Engineer: What surface does this minibinder cover?

Analyst: A patch of strands and loops, partly hydrophobic and partly polar, on an MD-2-related lipid-recognition domain-containing protein from Gamasina mites. All structures and binding outcomes here are computer predictions, not measurements.

Engineer: The target sequence is: MMLLDLFTVVFAVMLMMNENNAKQLDSYVNCGGTGHIENITVVPCESEPCEFAKGSKVNVHFIGSFSHDANSVRVQPSVIVDKMNVTLTGVDQELCGKHVQCPIKANELRDAEIEIPIFNVYPNIKTEVVFMIFSENVLQFCVRTKIIISDKK

The starting three-helix binder is: NEEDRESIIAFLNKYDDYSPEEIRERIRQIVPFLEHVLEYGNLTPQQRREYEQLLRRFQRLLQ

Modelled complex:
């Protein structure tokens, strides 16, 4: 009977961790809003522009603070496919509850988790995604960043 | 047809490098996405009209 040595266990753990790399975005464009963006982290993403496999799910951790108290938070993620600019489907647009704790208190830092399915019907494309987050119909955050959608990793 | 070709080139915003077959192949990739957006997307009335017209033009081109 052979014991797994520490090197083998550490190596195996490192390989598992690399399959689910998180990337803090460095190259996004702030396109407006009255809130403050602290950090945006995308999972999985190894490097920018983030490349997403069709048939996968992507988690976006949007960390920031809102400019006013609110009981509702709505995300509008959109993608540009050629000249089409369309709201992504399959995303829970109301973030209060499962995705962020509400009520929102002004200037309090929040981590909003947004889960985005990458459907197989998407074309292979290098493009831009825009995330708009509203509280009580006021634009709080707008982020534009480049992405790649592809068949397989 | 020339009117449809010109409309598609303008839509793609890529005027000078696409062969006719490359344009058709891109349209084959876009049609399922456009159908998905029309069925499940949250479109304004103006977007819905525009994308429905675009889908019809793409379908004609692929015939």
């Amino acid at each position: 009977m052979m014991l797994l040595d520490l090197f083998t266990v550490v190596f195996a753990v490192m390989l598992m961790m690399n399959e689910n790399n998180a990337k803090q975005l460095d190259s996004y464009v702030n396109c407006g809003g009255t809130g403050h963006i602290e950090n945006i982290t995308v999972v999985p993403c190894e490097s920018e522009p983030c490349e997403f496999a069709k048939g996968s799910k992507v988690n976006v951790h949007f960390i920031g603070s809102f400019s006013h108290d609110a009981n509702s938070v709505r995300v509008q993620p959109s993608v540009i496919v050629d000249k089409m600019n369309v709201t992504l489907t399959g995303v829970d647009q109301e973030l209060c509850g499962k995705h962020v704790q509400c009520p929102i208190k002004a200037n309090e830092l929040r981590d909003a988790e947004i889960e985005i399915p990458i459907f197989n019907v998407y074309p292979n494309i290098k493009t831009e995604v825009v995330f708009m987050i509203f509280s009580e119909n006021v634009l709080q955050f707008c982020v534009r960043t480049k992405i790649i959608i592809s068949d397989k990793k | 047809n020339e009117e449809d070709r010109e409309s598609i080139i303008a839509f793609l915003n890529k005027y000078d490098d696409y062969s006719p077959e490359e344009i058709r192949e891109r349209i084959r990739q876009i049609v399922p996405f456009l159908e998905h957006v029309l069925e499940y997307g949250n479109l304004t009335p103006q977007q819905r009209r525009e994308y429905e017209q675009l889908l019809r033009r793409f379908q004609r081109l692929l015939q």

How does p.Phe11Leu/p.Leu34Thr/p.Gly41Phe fare?

Analyst: Binder Phe11 rests against target Lys83, while Leu34 and Gly41 graze target Met84 and Thr89, respectively. Predicted affinity falls sharply, with no reliable pose. Lost hydrophobic bulk or a stiffened loop could be responsible.

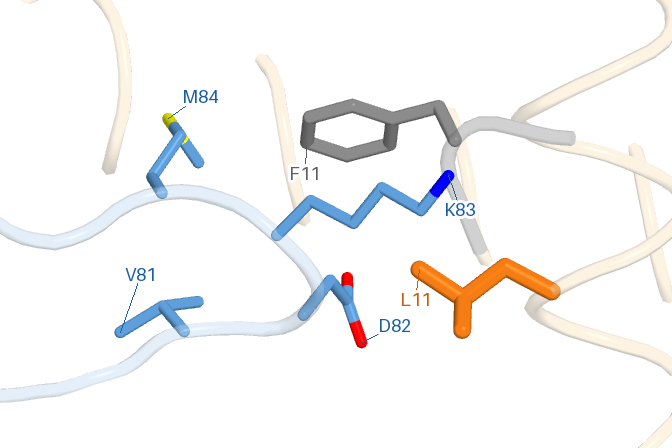
Binder p.Phe11Leu is overlaid on the earlier pose, old side chain gray and new orange, with target Val81, Asp82, Lys83 and Met84 blue. These views use one predicted model apiece and draw its polar contacts as dashes; the text counts only contacts that most of the models share.

Engineer: And p.Leu12Asp/p.Phe33Trp/p.Val37Ser?

Analyst: Leu12 touches target Asp82. On helix 2, Phe33 nestles among target Val81, Met84, Val86, Tyr122 and Pro123, and Val37 also meets Val86. Predicted affinity falls steeply, and placement becomes uncertain. Aspartate may repel Asp82, while the other substitutions may spoil the hydrophobic fit.

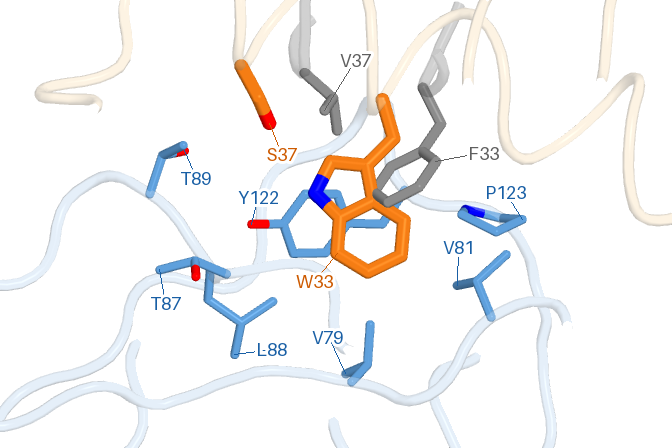
Binder p.Phe33Trp/p.Val37Ser appears with target Val79, Val81, Tyr122 and Pro123.

Engineer: What about p.Phe11Tyr/p.His36Glu?

Analyst: Phe11 contacts target Lys83; His36 hydrogen-bonds to target Thr89 and lies against Phe119 and Val121. There is a large fall in predicted affinity, without a dependable pose. Glutamate's charge may suit those nonpolar neighbours poorly, though its effect isn't isolated.

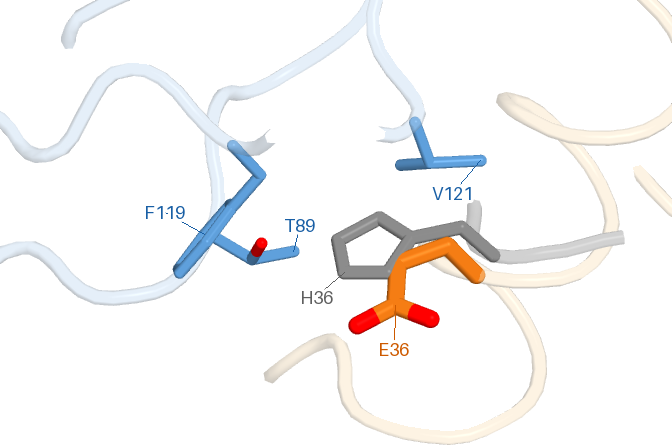
Binder p.His36Glu appears with target Thr89, Phe119 and Val121.

Engineer: And p.Asn13Gln alone?

Analyst: Asn13, on helix 1, leans on target Lys83. Predicted affinity is about unchanged, so the start remains the running best. The longer amide reaches the backbone of target Asp82 with a hydrogen bond, to no evident benefit.

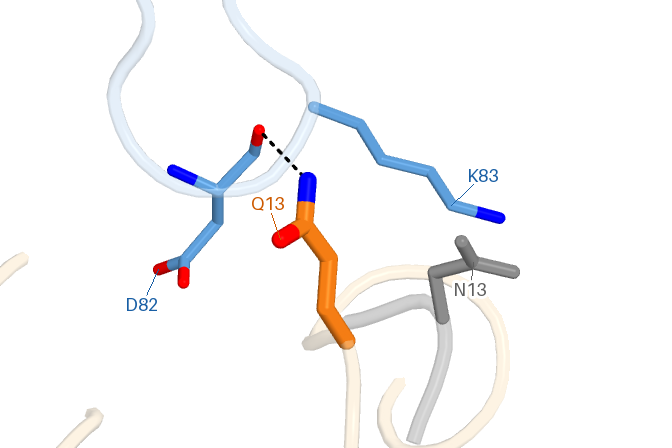
Binder p.Asn13Gln appears with target Asp82 and Lys83.

Engineer: What does p.Leu12Tyr do?

Analyst: Leu12 sits against target Asp82. Predicted affinity rises, making this candidate the running best. Tyrosine keeps the contact and adds a hydrogen bond to Asp82, probably a better match for a carboxylate. Binder Arg26 and Ile30 gain contact with target Pro123, while binder Ala10 and Asn13 loosen from target Lys83.

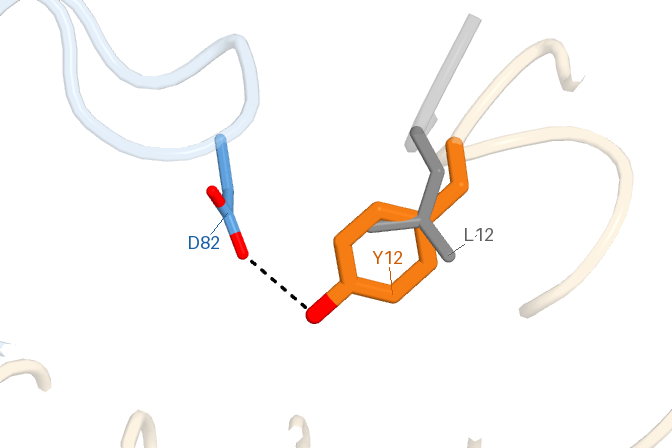
Binder p.Leu12Tyr appears with target Asp82.

Engineer: From there, p.Tyr12Trp/p.Leu34Tyr?

Analyst: Tyr12 bonds to target Asp82, and Leu34 skims target Met84. Predicted affinity falls. The binder shifts, setting Trp12 against target Ile125 and Tyr34 against target Val81 and Val86. Asp82 gains a bond from binder Ser7 but loses Tyr12's bond and binder Arg26's salt bridge, perhaps a poor trade.

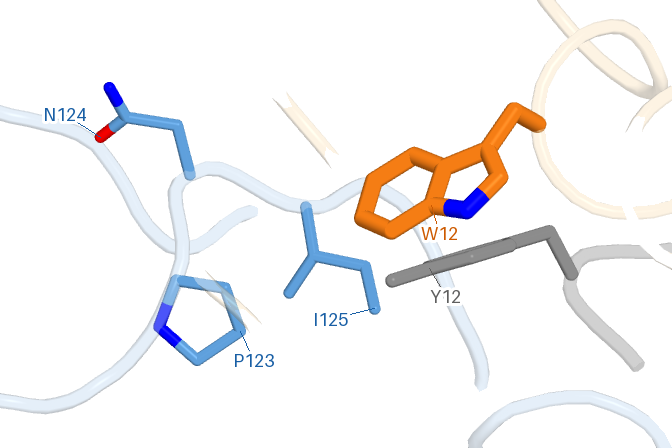
Binder p.Tyr12Trp appears with target Pro123, Asn124 and Ile125, the old binder overlaid on the new pose.

Engineer: How about p.Tyr12Asp/p.His36Gln?

Analyst: The old residues hydrogen-bond to target Asp82 and Thr89, respectively. Predicted affinity falls a long way, and no trustworthy pose emerges. Charge repulsion near Asp82, loss of the histidine ring, or both could explain it.

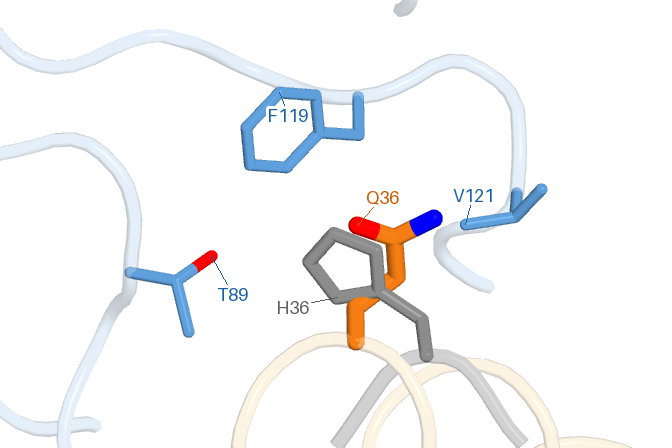
Binder p.His36Gln appears with target Thr89, Phe119 and Val121.

Engineer: And p.Asn13Arg/p.Lys14Gln/p.Tyr40Asn?

Analyst: In the running best, Asn13 and Tyr40 only brush target Lys83 and Thr89, and Lys14 has no lasting contact. Predicted affinity rises greatly, and all three substitutions carry forward. Arg13 and Gln14 have no steady target partner, and Asn40 just grazes Thr89, so their contacts don't explain it. The binder repositions, however: Ser7 bonds to target Asp82 as Tyr12 leaves it, and Phe11 moves from target Lys83 onto Ile80 and Val81. That more hydrophobic seat may help.

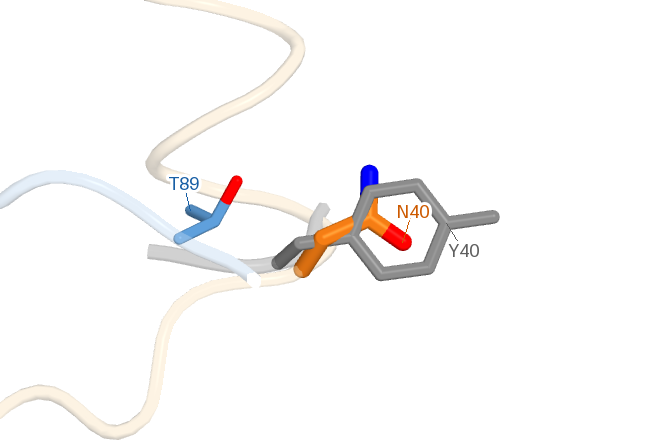
Binder p.Tyr40Asn appears with target Thr89.

Engineer: What happens with p.Ser7Lys/p.Leu34Met/p.Val37Phe?

Analyst: Ser7 holds that Asp82 bond, and Leu34 and Val37 both touch target Val86. Predicted affinity falls heavily. In a shifted pose, Lys7 finds no stable partner, Met34 meets target Met84, and Phe37 meets target Val86 and Tyr122. Binder Phe11 leaves target Ile80, Val81 and Ile125, plausibly a costly loss.

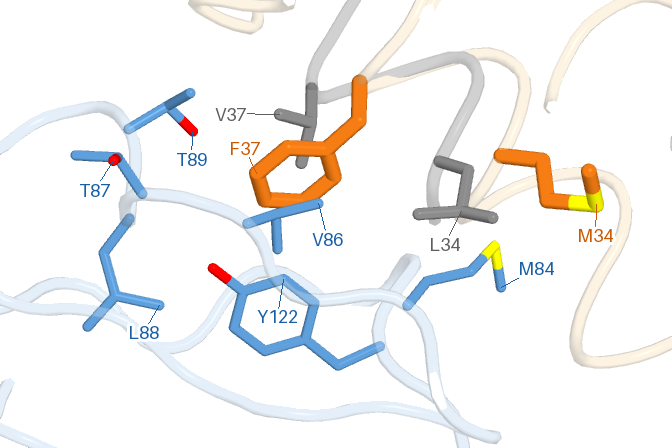
Binder p.Leu34Met/p.Val37Phe appears with target Met84, Val86 and Tyr122.

Engineer: And p.Ile30Arg/p.Phe33Arg/p.Phe58His?

Analyst: Ile30 touches target Val81 and Pro123; Phe33 fits among target Val79, Val86, Leu88, Tyr122 and Pro123; Phe58, on helix 3, also meets Val81. The fall in predicted affinity is severe, leaving no credible pose. Burying charges against this nonpolar patch is probably unfavourable.

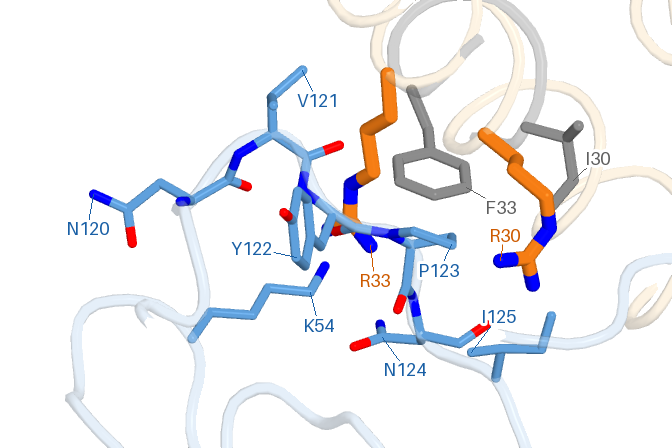
Binder p.Ile30Arg/p.Phe33Arg is overlaid on the earlier pose near target Tyr122, Pro123 and Ile125.

Engineer: What of p.Tyr15Phe/p.Phe33His/p.Tyr51Phe?

Analyst: Loop residue Tyr15 contacts target Lys126 and Thr127 and bonds to Glu128. Phe33 fills the nonpolar patch. Tyr51 lies along target Met84 to Val86, hydrogen-bonding to the Asn85 and Thr87 backbones and Thr87's side chain. Predicted affinity falls far, and the binder cannot be placed reliably. Both the missing hydroxyls and the more polar ring at 33 may contribute.

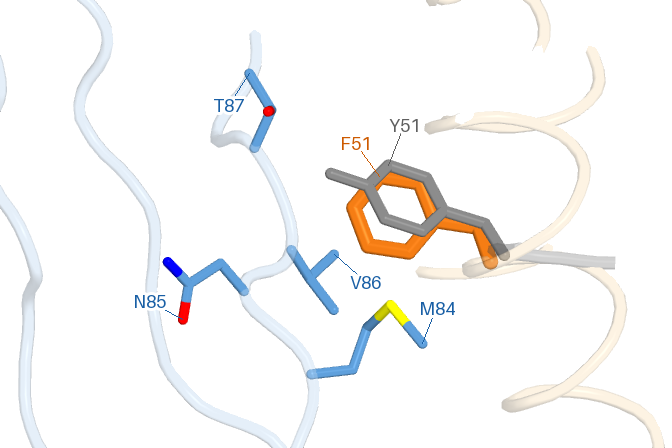
Binder p.Tyr51Phe is overlaid on the earlier pose near target Met84, Asn85, Val86 and Thr87.

Engineer: And p.Tyr12Leu/p.Arg60Asn?

Analyst: Neither old residue steadily touches the target now. Predicted affinity rises, and this candidate becomes the running best. The replacements make no steady contact either. Binder Tyr15 gains target Lys146 and binder Ile30 loses target Val81, which offers no clear explanation.

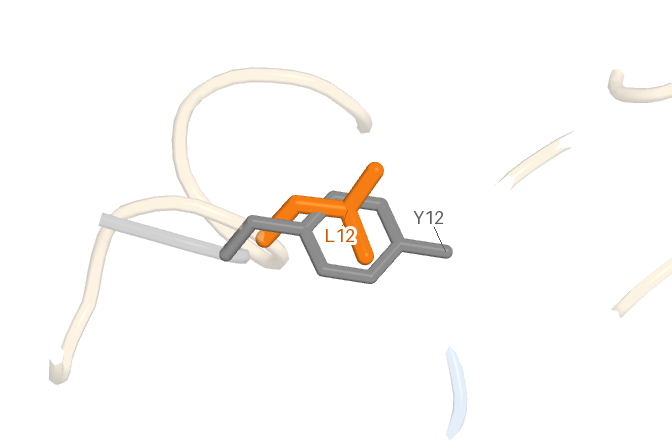
Binder p.Tyr12Leu appears with no target residue near enough to draw.

Engineer: How does p.Ser7Gly/p.Asp16Asn/p.Phe33Tyr do?

Analyst: Ser7 bonds to target Asp82, Asp16 forms a salt bridge with target Lys126, and Phe33 occupies its patch. Predicted affinity falls markedly. Gly7 hardly reaches Asp82, and Asn16 touches Lys126 without the charge pairing. Tyr33 bonds to the backbones of target Val86 and Thr87, but binder Gln47 and Tyr51 lose their bonds to Thr87's side chain. The losses seem to outweigh the gains.

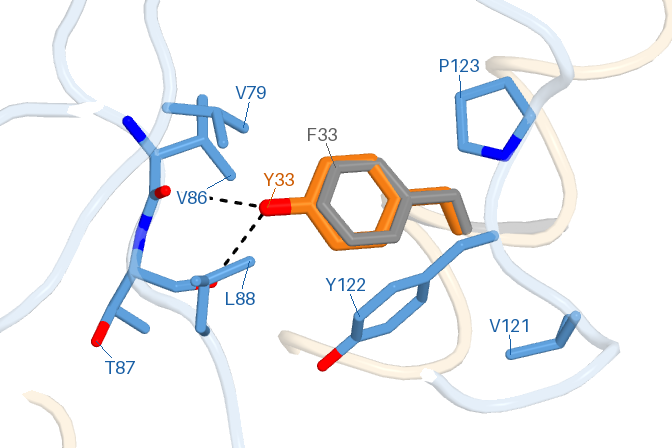
Binder p.Phe33Tyr appears with target Val79, Val86, Thr87 and Tyr122.

Engineer: And p.Val37Trp/p.Gln47His/p.Tyr51Gln?

Analyst: Val37 meets target Val86, while Gln47 and Tyr51 bond to target Thr87. Predicted affinity falls drastically, with no convincing pose. Tryptophan may crowd that strand, and glutamine may not replace tyrosine's broad contact along it.

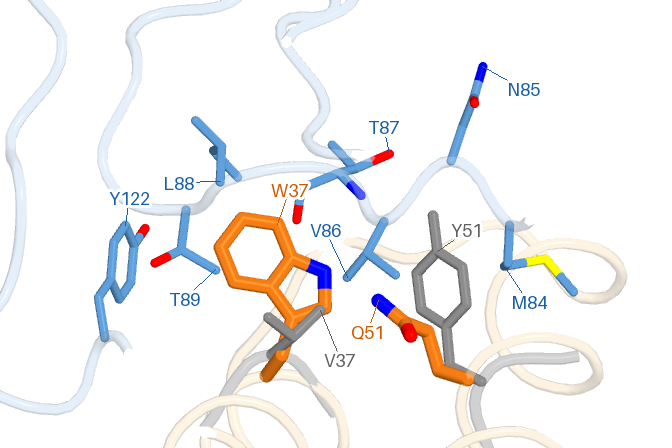
Binder p.Val37Trp/p.Tyr51Gln is overlaid on the earlier pose near target Asn85, Val86 and Thr87.

Engineer: What about p.Gln29Met/p.Leu34Lys?

Analyst: Gln29 rests on target Pro123 and Asn124, bonding to the latter's backbone; Leu34 touches target Val86. A steep fall in predicted affinity follows, and the pose is unresolved. Methionine lacks the amide for that bond, and lysine would probably bring charge against a hydrophobic side chain.

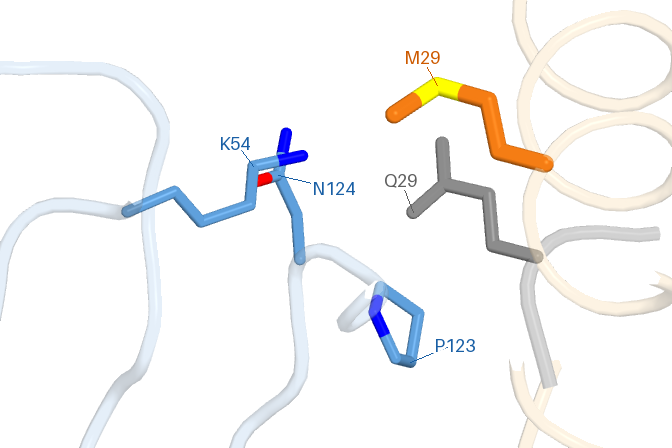
Binder p.Gln29Met appears with target Lys54, Pro123 and Asn124.

Engineer: And p.Phe11His/p.Pro32Trp/p.His36Tyr?

Analyst: Phe11 covers target Ile80, Val81, Asp82, Ile125 and Thr127. Pro32 skims target Val121, and His36 bonds to target Thr89. Predicted affinity falls substantially. His11 bonds to Asp82's backbone but loses Ile125 and Thr127, Trp32 still only skims Val121, and Tyr36 keeps histidine's packing without its hydrogen bond. Either loss could matter.

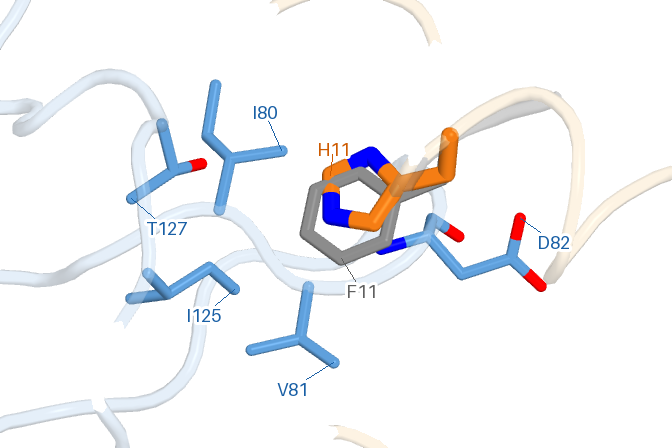
Binder p.Phe11His appears with target Ile80, Val81, Asp82, Ile125 and Thr127.

Engineer: Which candidate is best overall?

Analyst: The one carrying p.Asn13Arg/p.Lys14Gln/p.Tyr40Asn/p.Arg60Asn, with position 12 back to leucine. Its predicted affinity is far above the start's, and its interface is confidently modelled. Its sequence is: NEEDRESIIAFLRQYDDYSPEEIRERIRQIVPFLEHVLENGNLTPQQRREYEQLLRRFQNLLQ

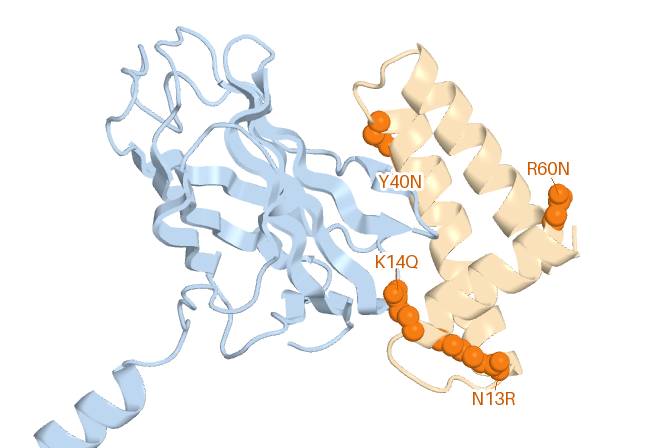
The whole final complex shows the target pale blue and the binder pale orange, with side chains that differ from the start as orange spheres.

Engineer: So what does this target want from a binder?

Analyst: The predictions favour a hydrophobic centre: binder Phe33 among target Val79, Val86, Leu88, Tyr122 and Pro123; Phe11 over target Ile80, Val81 and Ile125; and aliphatic side chains at binder 30, 34 and 37.

Around it, they favour matched polar partners: binder Tyr51 and Gln47 for target Thr87, His36 for target Thr89, Gln29 for target Asn124's backbone, Ser7 and Arg57 for target Asp82, and Asp16 for target Lys126.

They disfavour candidates that put charge or extra bulk in the centre, or strip those polar pairings. Most substitutions come in groups, so these individual preferences are inferences. Positions with little direct contact also deserve attention, since the retained substitutions all lie there.